A surface that mixes hydrocarbon with charge poses a double problem: a binder must cover the greasy patches without stranding charged groups away from water. This site, on a PLAT domain-containing protein from Flavobacteriaceae, was such a surface, built largely of strands where aliphatic and aromatic side chains lay among lysine, arginine and glutamate.

Target sequence: MKIKSTLILIFSICFVNLSCGQEKVKIITSDNTRLIKVLNNSELIGDNRESDLSVRIYKIDNGSGSGGFPSSEVSHNLLIAISEFDEEPNQNLYEIGPIYKPKFVRWIGEKDNQKEFEIEYGAYENRKYVKLKVNINELKME

Starting minibinder, 67 residues: QLARYRYIATYERVREANGDRLKMTDLTAYREDGSDVNPFLFLGEIPDVPLPEDEDVVTEEFYVERQ

Predicted structure:
């Protein structure tokens, strides 16, 4: 029996096992509390992806009692996510709040590379309306 | 530690059939060092402004303290 043939076979088996080593996917938990809250608790209330700018408006519930003591009302934040449609898009995120009972009212239009929209918010007896314009670089009053 | 923000809001009188009201037309905010900050971060903390008797444009300054 030839020892060399046995060593070649053992060597080939070891090589195959090393090639099949399993270090492919790392599963890492995230402790980004804000991102976890946003991903689990946001509601898309406005979405405009026309032309060269994507604008998404999310409403985030701040939880029971977040409207202040002794109120049982819930306050909300709005997140406005903006992205261009380029290969390496510029992106930004704006936050509005805390405010009560926010609603997306309508898209007003687009002017000068800015998308214009209206939101309403506030207590039932005192609703406020704000017109906003947004692009990558700014969020402003109309 | 509380951060203090200086807010400046501009309102214009709007005449309507059931009475005049104020419409907010500009909002800016600054840190204590004078640098700009996103004014909408604390939109719900901006107090109501009473309707002025004679003015068509009102500019008001507010301070907001947040963490």
């Amino acid at each position: 029996m030839k020892i060399k043939s046995t060593l070649i076979l053992i060597f080939s088996i070891c090589f195959v096992n090393l090639s099949c080593g399993q270090e492919k996917v790392k599963i890492i938990t995230s402790d980004n509390t804000r991102l976890i809250k946003v991903l689990n608790n946001s509601e898309l209330i406005g979405d405009n992806r026309e032309s060269d700018l994507s604008v998404r408006i999310y409403k985030i519930d701040n939880g029971s009692g977040s409207g202040g003591f002794p109120s049982s009302e819930v306050s909300h934040n709005l997140l406005i996510a903006i992205s261009e449609f380029d290969e390496e898009p510029n992106q930004n995120l704006y936050e509005i709040g805390p405010i009560y009972k926010p609603k997306f009212v309508r898209w007003i239009g687009e002017k000068d590379n800015q998308k214009e929209f209206e939101i309403e918010y506030g207590a039932y007896e005192n609703r406020k309306y704000v017109k906003l314009k947004v692009n990558i670089n700014e969020l402003k009053m109309e | 530690q509380l951060a203090r923000y200086r807010y400046i809001a501009t309102y214009e009188r709007v005449r309507e059939a059931n009475g005049d009201r104020l419409k907010m037309t500009d909002l800016t905010a600054y840190r204590e060092d004078g640098s700009d900050v996103n004014p909408f971060l604390f939109l719900g903390e901006i107090p109501d402004v009473p309707l002025p008797e004679d003015e068509d444009v009102v500019t008001e300054e507010f301070y907001v303290e947040r963490q």

No affinity was measured, and every structure and outcome here was computed. Replacements were always made in the binder, and each trial was compared with the working design, the best one up to that point.

## Trial 1: Position 38

Asn38Val changed a loop residue in the starting binder, which had no reliable pose and hence no assignable contacts. Predicted engagement of the target waned. The variant also lacked a reliable pose, leaving the decline unexplained, and Asn38 stayed.

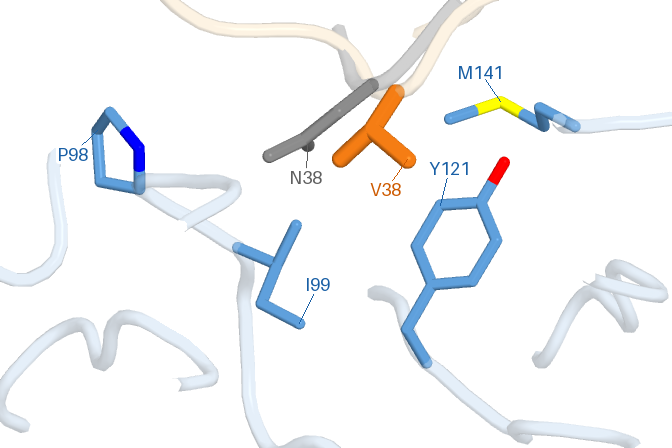
Asn38Val near target Pro98, Ile99, Tyr121 and Met141, with the old binder laid onto the new pose and, as in all close-ups, the old side chain gray, the new orange and target residues blue. Only one of the repeated predictions is pictured each time, with dashes for its possible hydrogen bonds; the description keeps to bonds found in a majority of the models.

## Trial 2: Position 23

Lys23Leu altered the second strand of the still unplaced binder. In modelled binding, the variant was greatly improved, and it became the working design. A credible complex appeared, with Leu23 against target Glu118, Tyr129, Val130 and Lys131. Leucine probably suited the ring and the hydrocarbon portions of these residues, whereas lysine would have brought a positive charge close to Lys131.

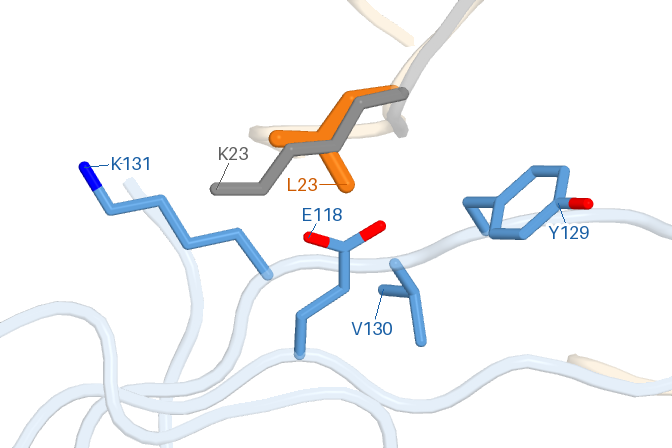
Lys23Leu with target Glu118, Tyr129, Val130 and Lys131, the old binder laid onto the new pose.

## Trial 3: Positions 22, 27, 40 and 46

Leu22Val + Leu27Trp + Phe40Thr + Ile46Tyr came next. Leu22 and Ile46 had grazed target Tyr129 and Lys128 respectively, and Leu27 had touched Met141. Phe40, in the binder's helix, had nestled among target Ile96, Leu132, Leu139, Lys140 and Met141.

The set rendered the binder far less sticky in the prediction and was dropped. No dependable pose survived. Trading a large ring for small, polar threonine in a greasy patch was a plausible cause, though it was not tested alone.

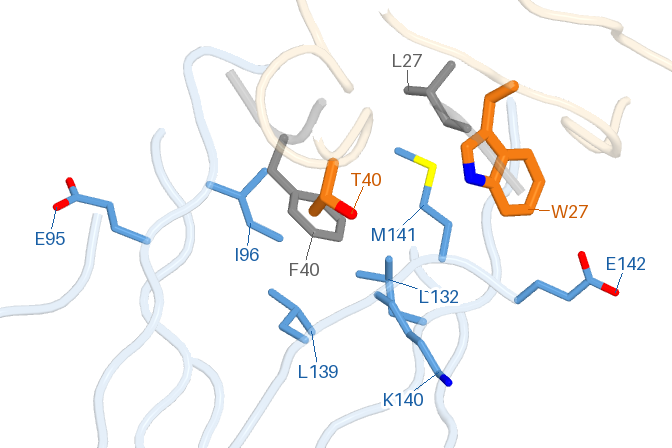
Phe40Thr + Leu27Trp with target Ile96, Leu132, Leu139, Lys140 and Met141.

## Trial 4: Position 43

Leu43Phe enlarged a helix residue that had rested on target Tyr121 and hydrogen-bonded to it through the backbone. Computed engagement weakened, so leucine remained. Phenylalanine reached target Ile99, Tyr121, Val130 and Met141, but the hydrogen bond was gone. The ring may have won its wider reach by nudging the helix out of position.

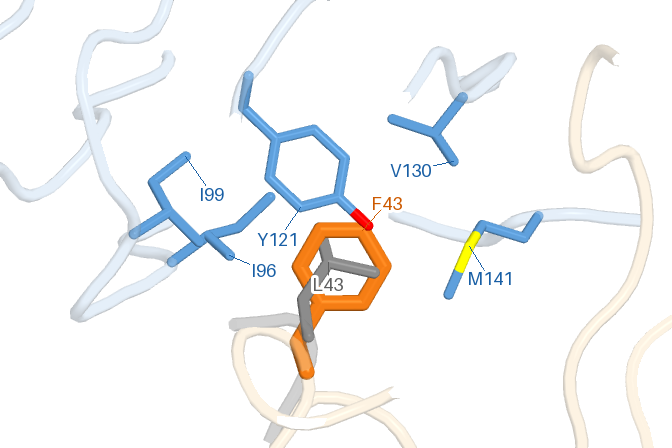
Leu43Phe with target Ile99, Tyr121, Val130 and Met141.

## Trial 5: Positions 21, 23 and 26

Arg21Tyr + Leu23Thr + Asp26Asn reworked the second strand. Arg21 had formed a salt bridge with target Glu118 and leaned on Tyr129, despite the like charge of Arg106 nearby. Leu23 had covered its patch, and Asp26 had touched target Glu142.

Predicted binding was severely impaired, and the set was discarded. Tyr21 and Thr23 both hydrogen-bonded to target Glu118, Thr23 also bonded to the Val130 backbone, and Asn26 stayed against Glu142. Binder Glu12 gained a salt bridge with target Lys131. These polar gains apparently could not repay the loss of arginine's salt bridge and much of leucine's packing.

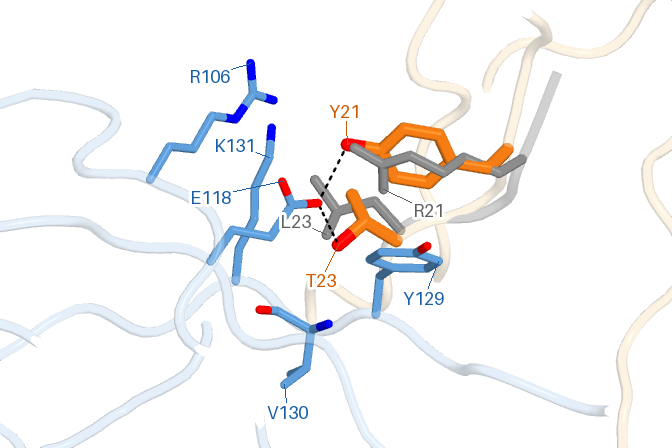
Leu23Thr + Arg21Tyr with target Arg106, Glu118, Tyr129, Val130 and Lys131.

## Trial 6: Positions 26, 47 and 48

In Asp26Asn + Pro47Val + Asp48Lys, the change beside target Glu142 was joined by two in a loop. Pro47 had brushed target Lys128, while Asp48 had salt-bridged to it and hydrogen-bonded to Asn126.

The binder was modelled as much less sticky, and nothing was kept. It could no longer be placed reliably. Charge reversal beside Lys128 may have been responsible, as may the loss of proline's rigidity.

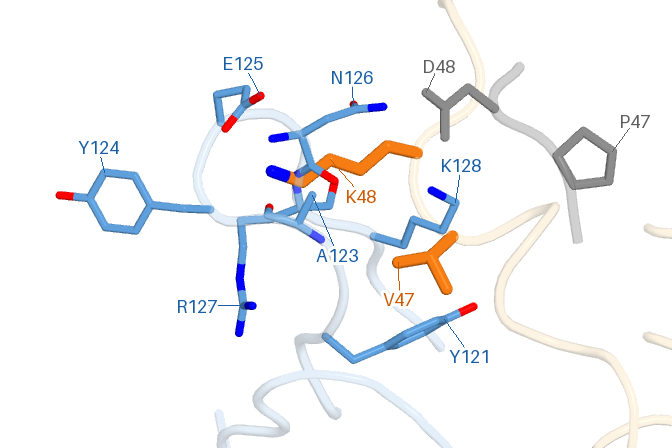
Asp48Lys + Pro47Val near target Asn126 and Lys128, the variant laid onto the earlier design's pose.

## Trial 7: Position 27

Leu27Val shortened a strand residue lying against target Met141. Predicted engagement persisted essentially unchanged, and the working design kept leucine. Valine still reached Met141, suggesting that a modest nonpolar side chain sufficed.

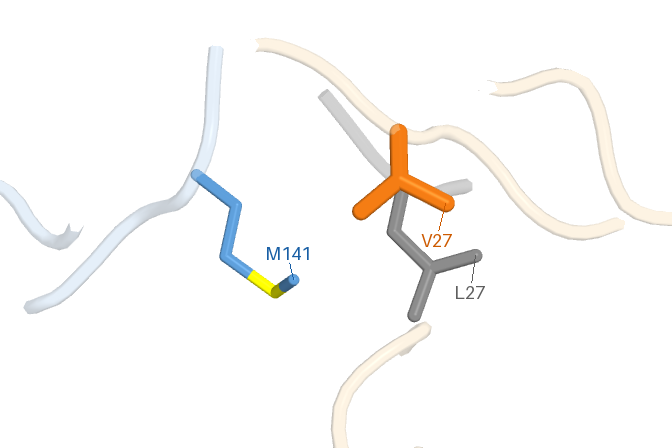
Leu27Val with target Met141.

## Trial 8: Position 26

Asp26Asn, now alone, neutralized the residue touching target Glu142. Computed binding improved, and the replacement was carried forward. Asn26 kept that contact and added a backbone-to-backbone hydrogen bond with target Met141, on which binder Pro39 now also rested. Removing repulsion between two carboxylates probably let the strand settle closer. The losses in trials 5 and 6 therefore seemed to stem from the accompanying replacements.

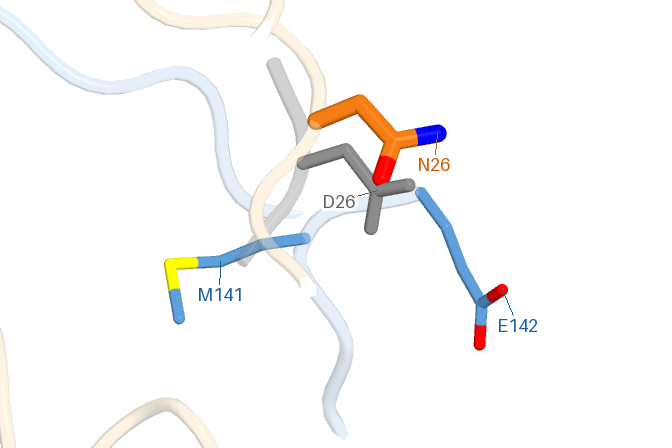
Asp26Asn with target Met141 and Glu142.

## Trial 9: Positions 16, 36 and 57

Glu16Asp + Asp36Glu + Val57Thr changed two loop residues and one in the third strand, none in steady contact with the target. Together they made the binder stickier in the prediction, and all were adopted.

Asp16 formed a salt bridge with target Arg106, while Glu36 and Thr57 stayed uninvolved. Binder Asn18 and Asp48 also gained packing against target Val105 and Asn126 respectively. The new charge pair was an attractive explanation, but its share was not isolated.

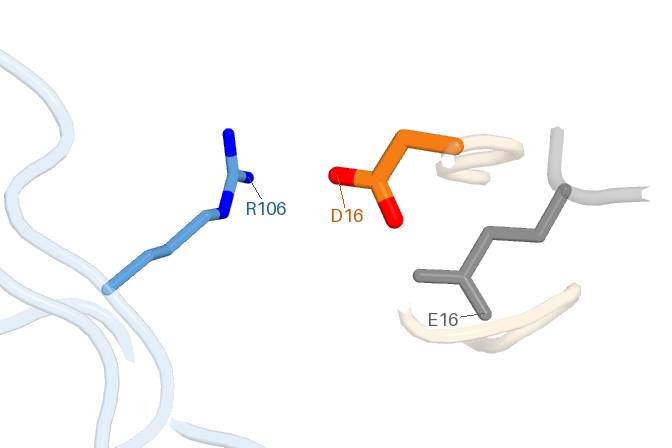
Glu16Asp with target Arg106.

## Trial 10: Position 23

Leu23Trp put the largest side chain where leucine had met target Glu118, Tyr129, Val130 and Lys131. Modelled engagement fell sharply, and leucine was retained. No trustworthy pose remained, probably because the rigid indole was too bulky to let the two proteins close together.

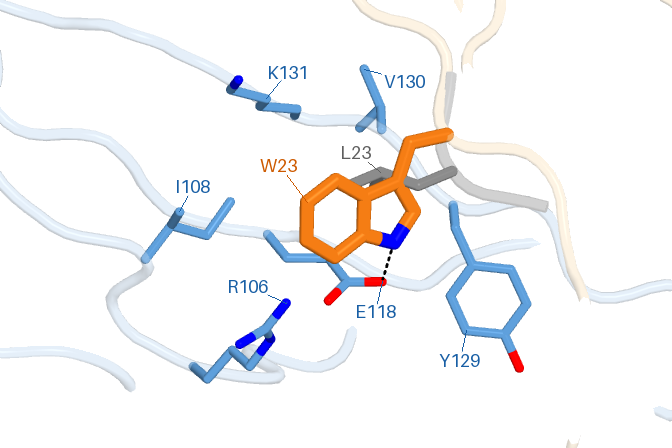
Leu23Trp with target Glu118, Tyr129, Val130 and Lys131.

## Trial 11: Positions 23, 24, 27 and 48

Leu23Ile + Met24Ile + Leu27Tyr + Asp48Ser involved leucine's patch and three other contacts. Met24 had packed against target Val130 and paired its backbone with Tyr129 and Lys131, as neighbouring strands do in a sheet. Leu27 had touched target Met141, and Asp48 had met Asn126 and Lys128.

Expected binding was impaired, and the set was rejected. The three strand positions kept their partners, while Ser48 hydrogen-bonded to Asn126 but could not form the salt bridge with Lys128. That loss may have mattered, as may a poorer fit along the strand.

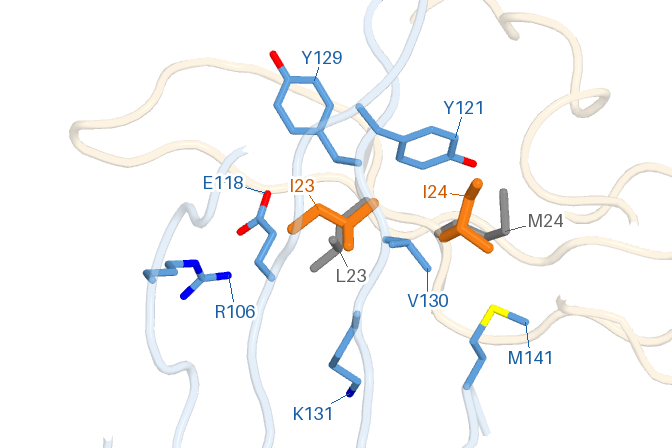
Leu23Ile + Met24Ile with target Glu118, Tyr129, Val130 and Lys131.

## Trial 12: Positions 18, 21, 27 and 47

Asn18Gln + Arg21Pro + Leu27Val + Pro47Glu replaced residues that had touched, in order, target Val105, the Glu118 and Tyr129 pair, Met141 and, faintly, Lys128. The variant was predicted to be far less sticky and was set aside.

It had no reliable pose. Valine at 27 had been tolerated earlier, so suspicion fell mainly on Pro21, which lacked both arginine's charge and the backbone NH that strands use for pairing.

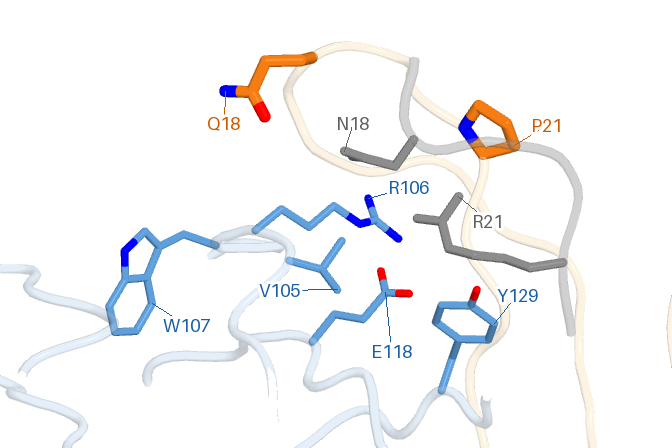
Arg21Pro + Asn18Gln near target Val105, Arg106, Glu118 and Tyr129, the variant laid onto the earlier design's pose.

## Trial 13: Positions 23, 43 and 47

Leu23Phe + Leu43Met + Pro47Gln altered Leu23 on its patch, Leu43 against target Tyr121 and Met141, and Pro47 at the fringe of Lys128. Computed engagement waned steeply, and the working design stood.

The binder shifted. Phe23 and Met24 lost target Val130, Met43 lost the hydrogen bond to Tyr121, and the contacts with Arg106 and Val105 vanished. New ones formed, including Gln47 with target Tyr100 and Lys128, but evidently did not compensate. Aromatic bulk at 23 may again have been hard to accommodate.

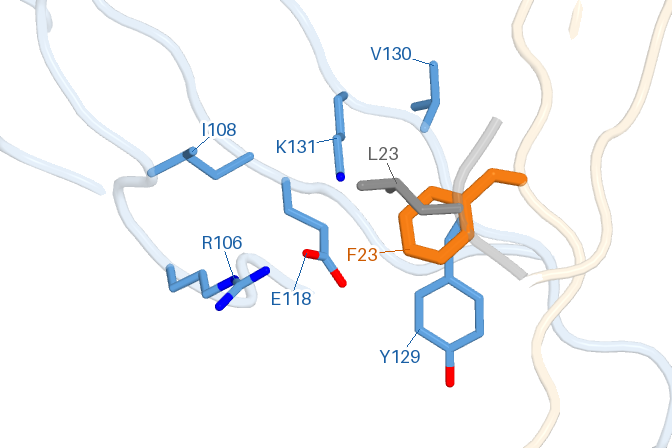
Leu23Phe with target Glu118, Tyr129, Val130 and Lys131.

## Trial 14: Positions 7, 35, 44 and 46

Tyr7Ala + Ser35Thr + Gly44Val + Ile46Thr included two residues, Tyr7 and Ser35, without steady target contacts. Gly44 had skimmed target Pro98, Ile99 and Tyr121, while Ile46 had lain against Lys128 and bonded to it through the backbone.

Predicted binding improved, and all four entered the working design. Ala7 and Thr35 made no steady contact. The Val44 backbone now hydrogen-bonded to target Lys128, and Thr46 added a side-chain bond to its backbone one. Binder Asp48 lost its Lys128 salt bridge and its packing on Asn126. Surrounding the lysine with neutral hydrogen-bond partners may have outweighed those losses, though no single replacement could be credited.

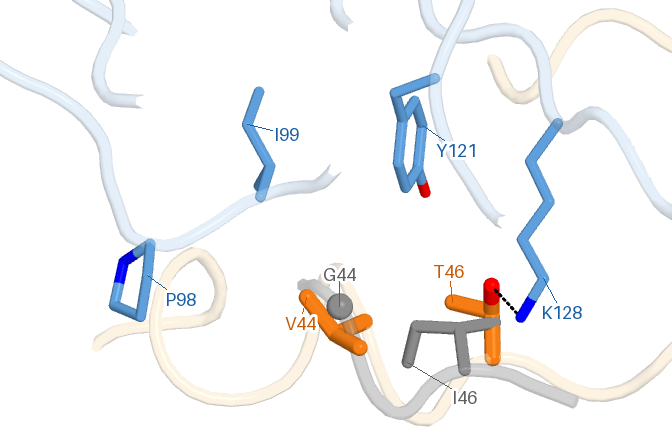
Gly44Val + Ile46Thr with target Pro98, Ile99, Tyr121 and Lys128.

## Trial 15: Position 23

Leu23Val trimmed the side chain facing target Glu118, Tyr129, Val130 and Lys131. It left the binder about as sticky in the model, so leucine stayed. Valine kept the same partners, suggesting that compact hydrocarbon mattered more than exact length.

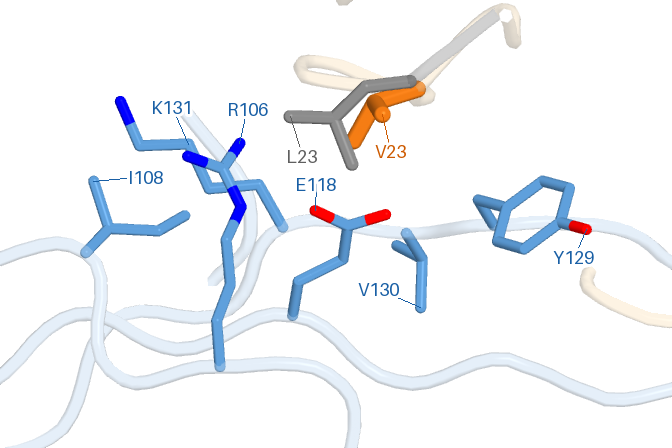
Leu23Val with target Glu118, Tyr129, Val130 and Lys131.

## Trial 16: Positions 14, 16, 23 and 40

Val14Tyr + Asp16Glu + Leu23Val + Phe40Met affected Val14, which had grazed target Arg106, and Asp16, which had salt-bridged to it. Leu23 and Phe40 had occupied their respective patches. Predicted engagement dropped greatly, and the set was declined.

Tyr14 lay against Arg106, Glu16 kept the salt bridge, and Val23 kept its partners. Binder Asp48 regained target Lys128, but Met40 missed Ile96 and Asn18 lost Val105. Since Val23 alone had been tolerated, poorer filling at 40 or crowding near Arg106 seemed likelier causes.

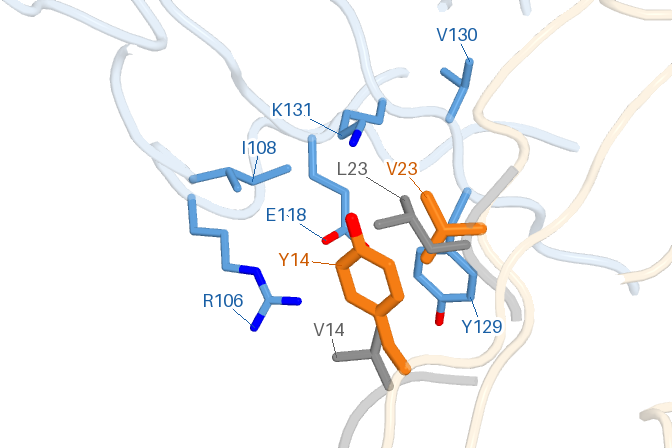
Leu23Val + Val14Tyr with target Arg106, Glu118, Tyr129, Val130 and Lys131.

## What the target asked of a binder

The best design came from trial 14, with a confidently modelled interface and far better predicted binding than the start. It carried Tyr7Ala + Glu16Asp + Lys23Leu + Asp26Asn + Ser35Thr + Asp36Glu + Gly44Val + Ile46Thr + Val57Thr.

Final sequence: QLARYRAIATYERVRDANGDRLLMTNLTAYREDGTEVNPFLFLVETPDVPLPEDEDTVTEEFYVERQ

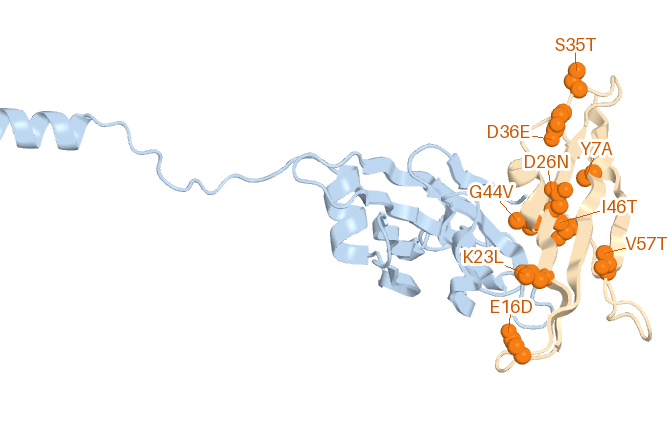
The final complex, target pale blue and binder pale orange, with side chains that differ from the start shown as orange spheres.

The predictions favored a binder strand paired, through the Met24 backbone, with target Tyr129 and Lys131. Beside it, position 23 needed a compact aliphatic side chain, leucine or valine, and either also served at 27 against target Met141. In the helix, the preferred residues were Leu43 against target Tyr121 and Phe40 in the patch around Ile96, Leu132 and Leu139, although Phe40 was only ever replaced alongside other residues.

Around this core, the predictions favored neutral Asn26 beside target Glu142. With support only from combined replacements, they also favored Arg21 opposite Glu118, Asp16 opposite Arg106, and hydrogen bonds from Val44 and Thr46 to Lys128.

The clearest things to avoid were lysine or tryptophan at 23, phenylalanine at 43 and aspartate at 26. Threonine or phenylalanine at 23, proline at 21 and lysine at 48 remained suspect, having appeared only in sets predicted to bind far less well.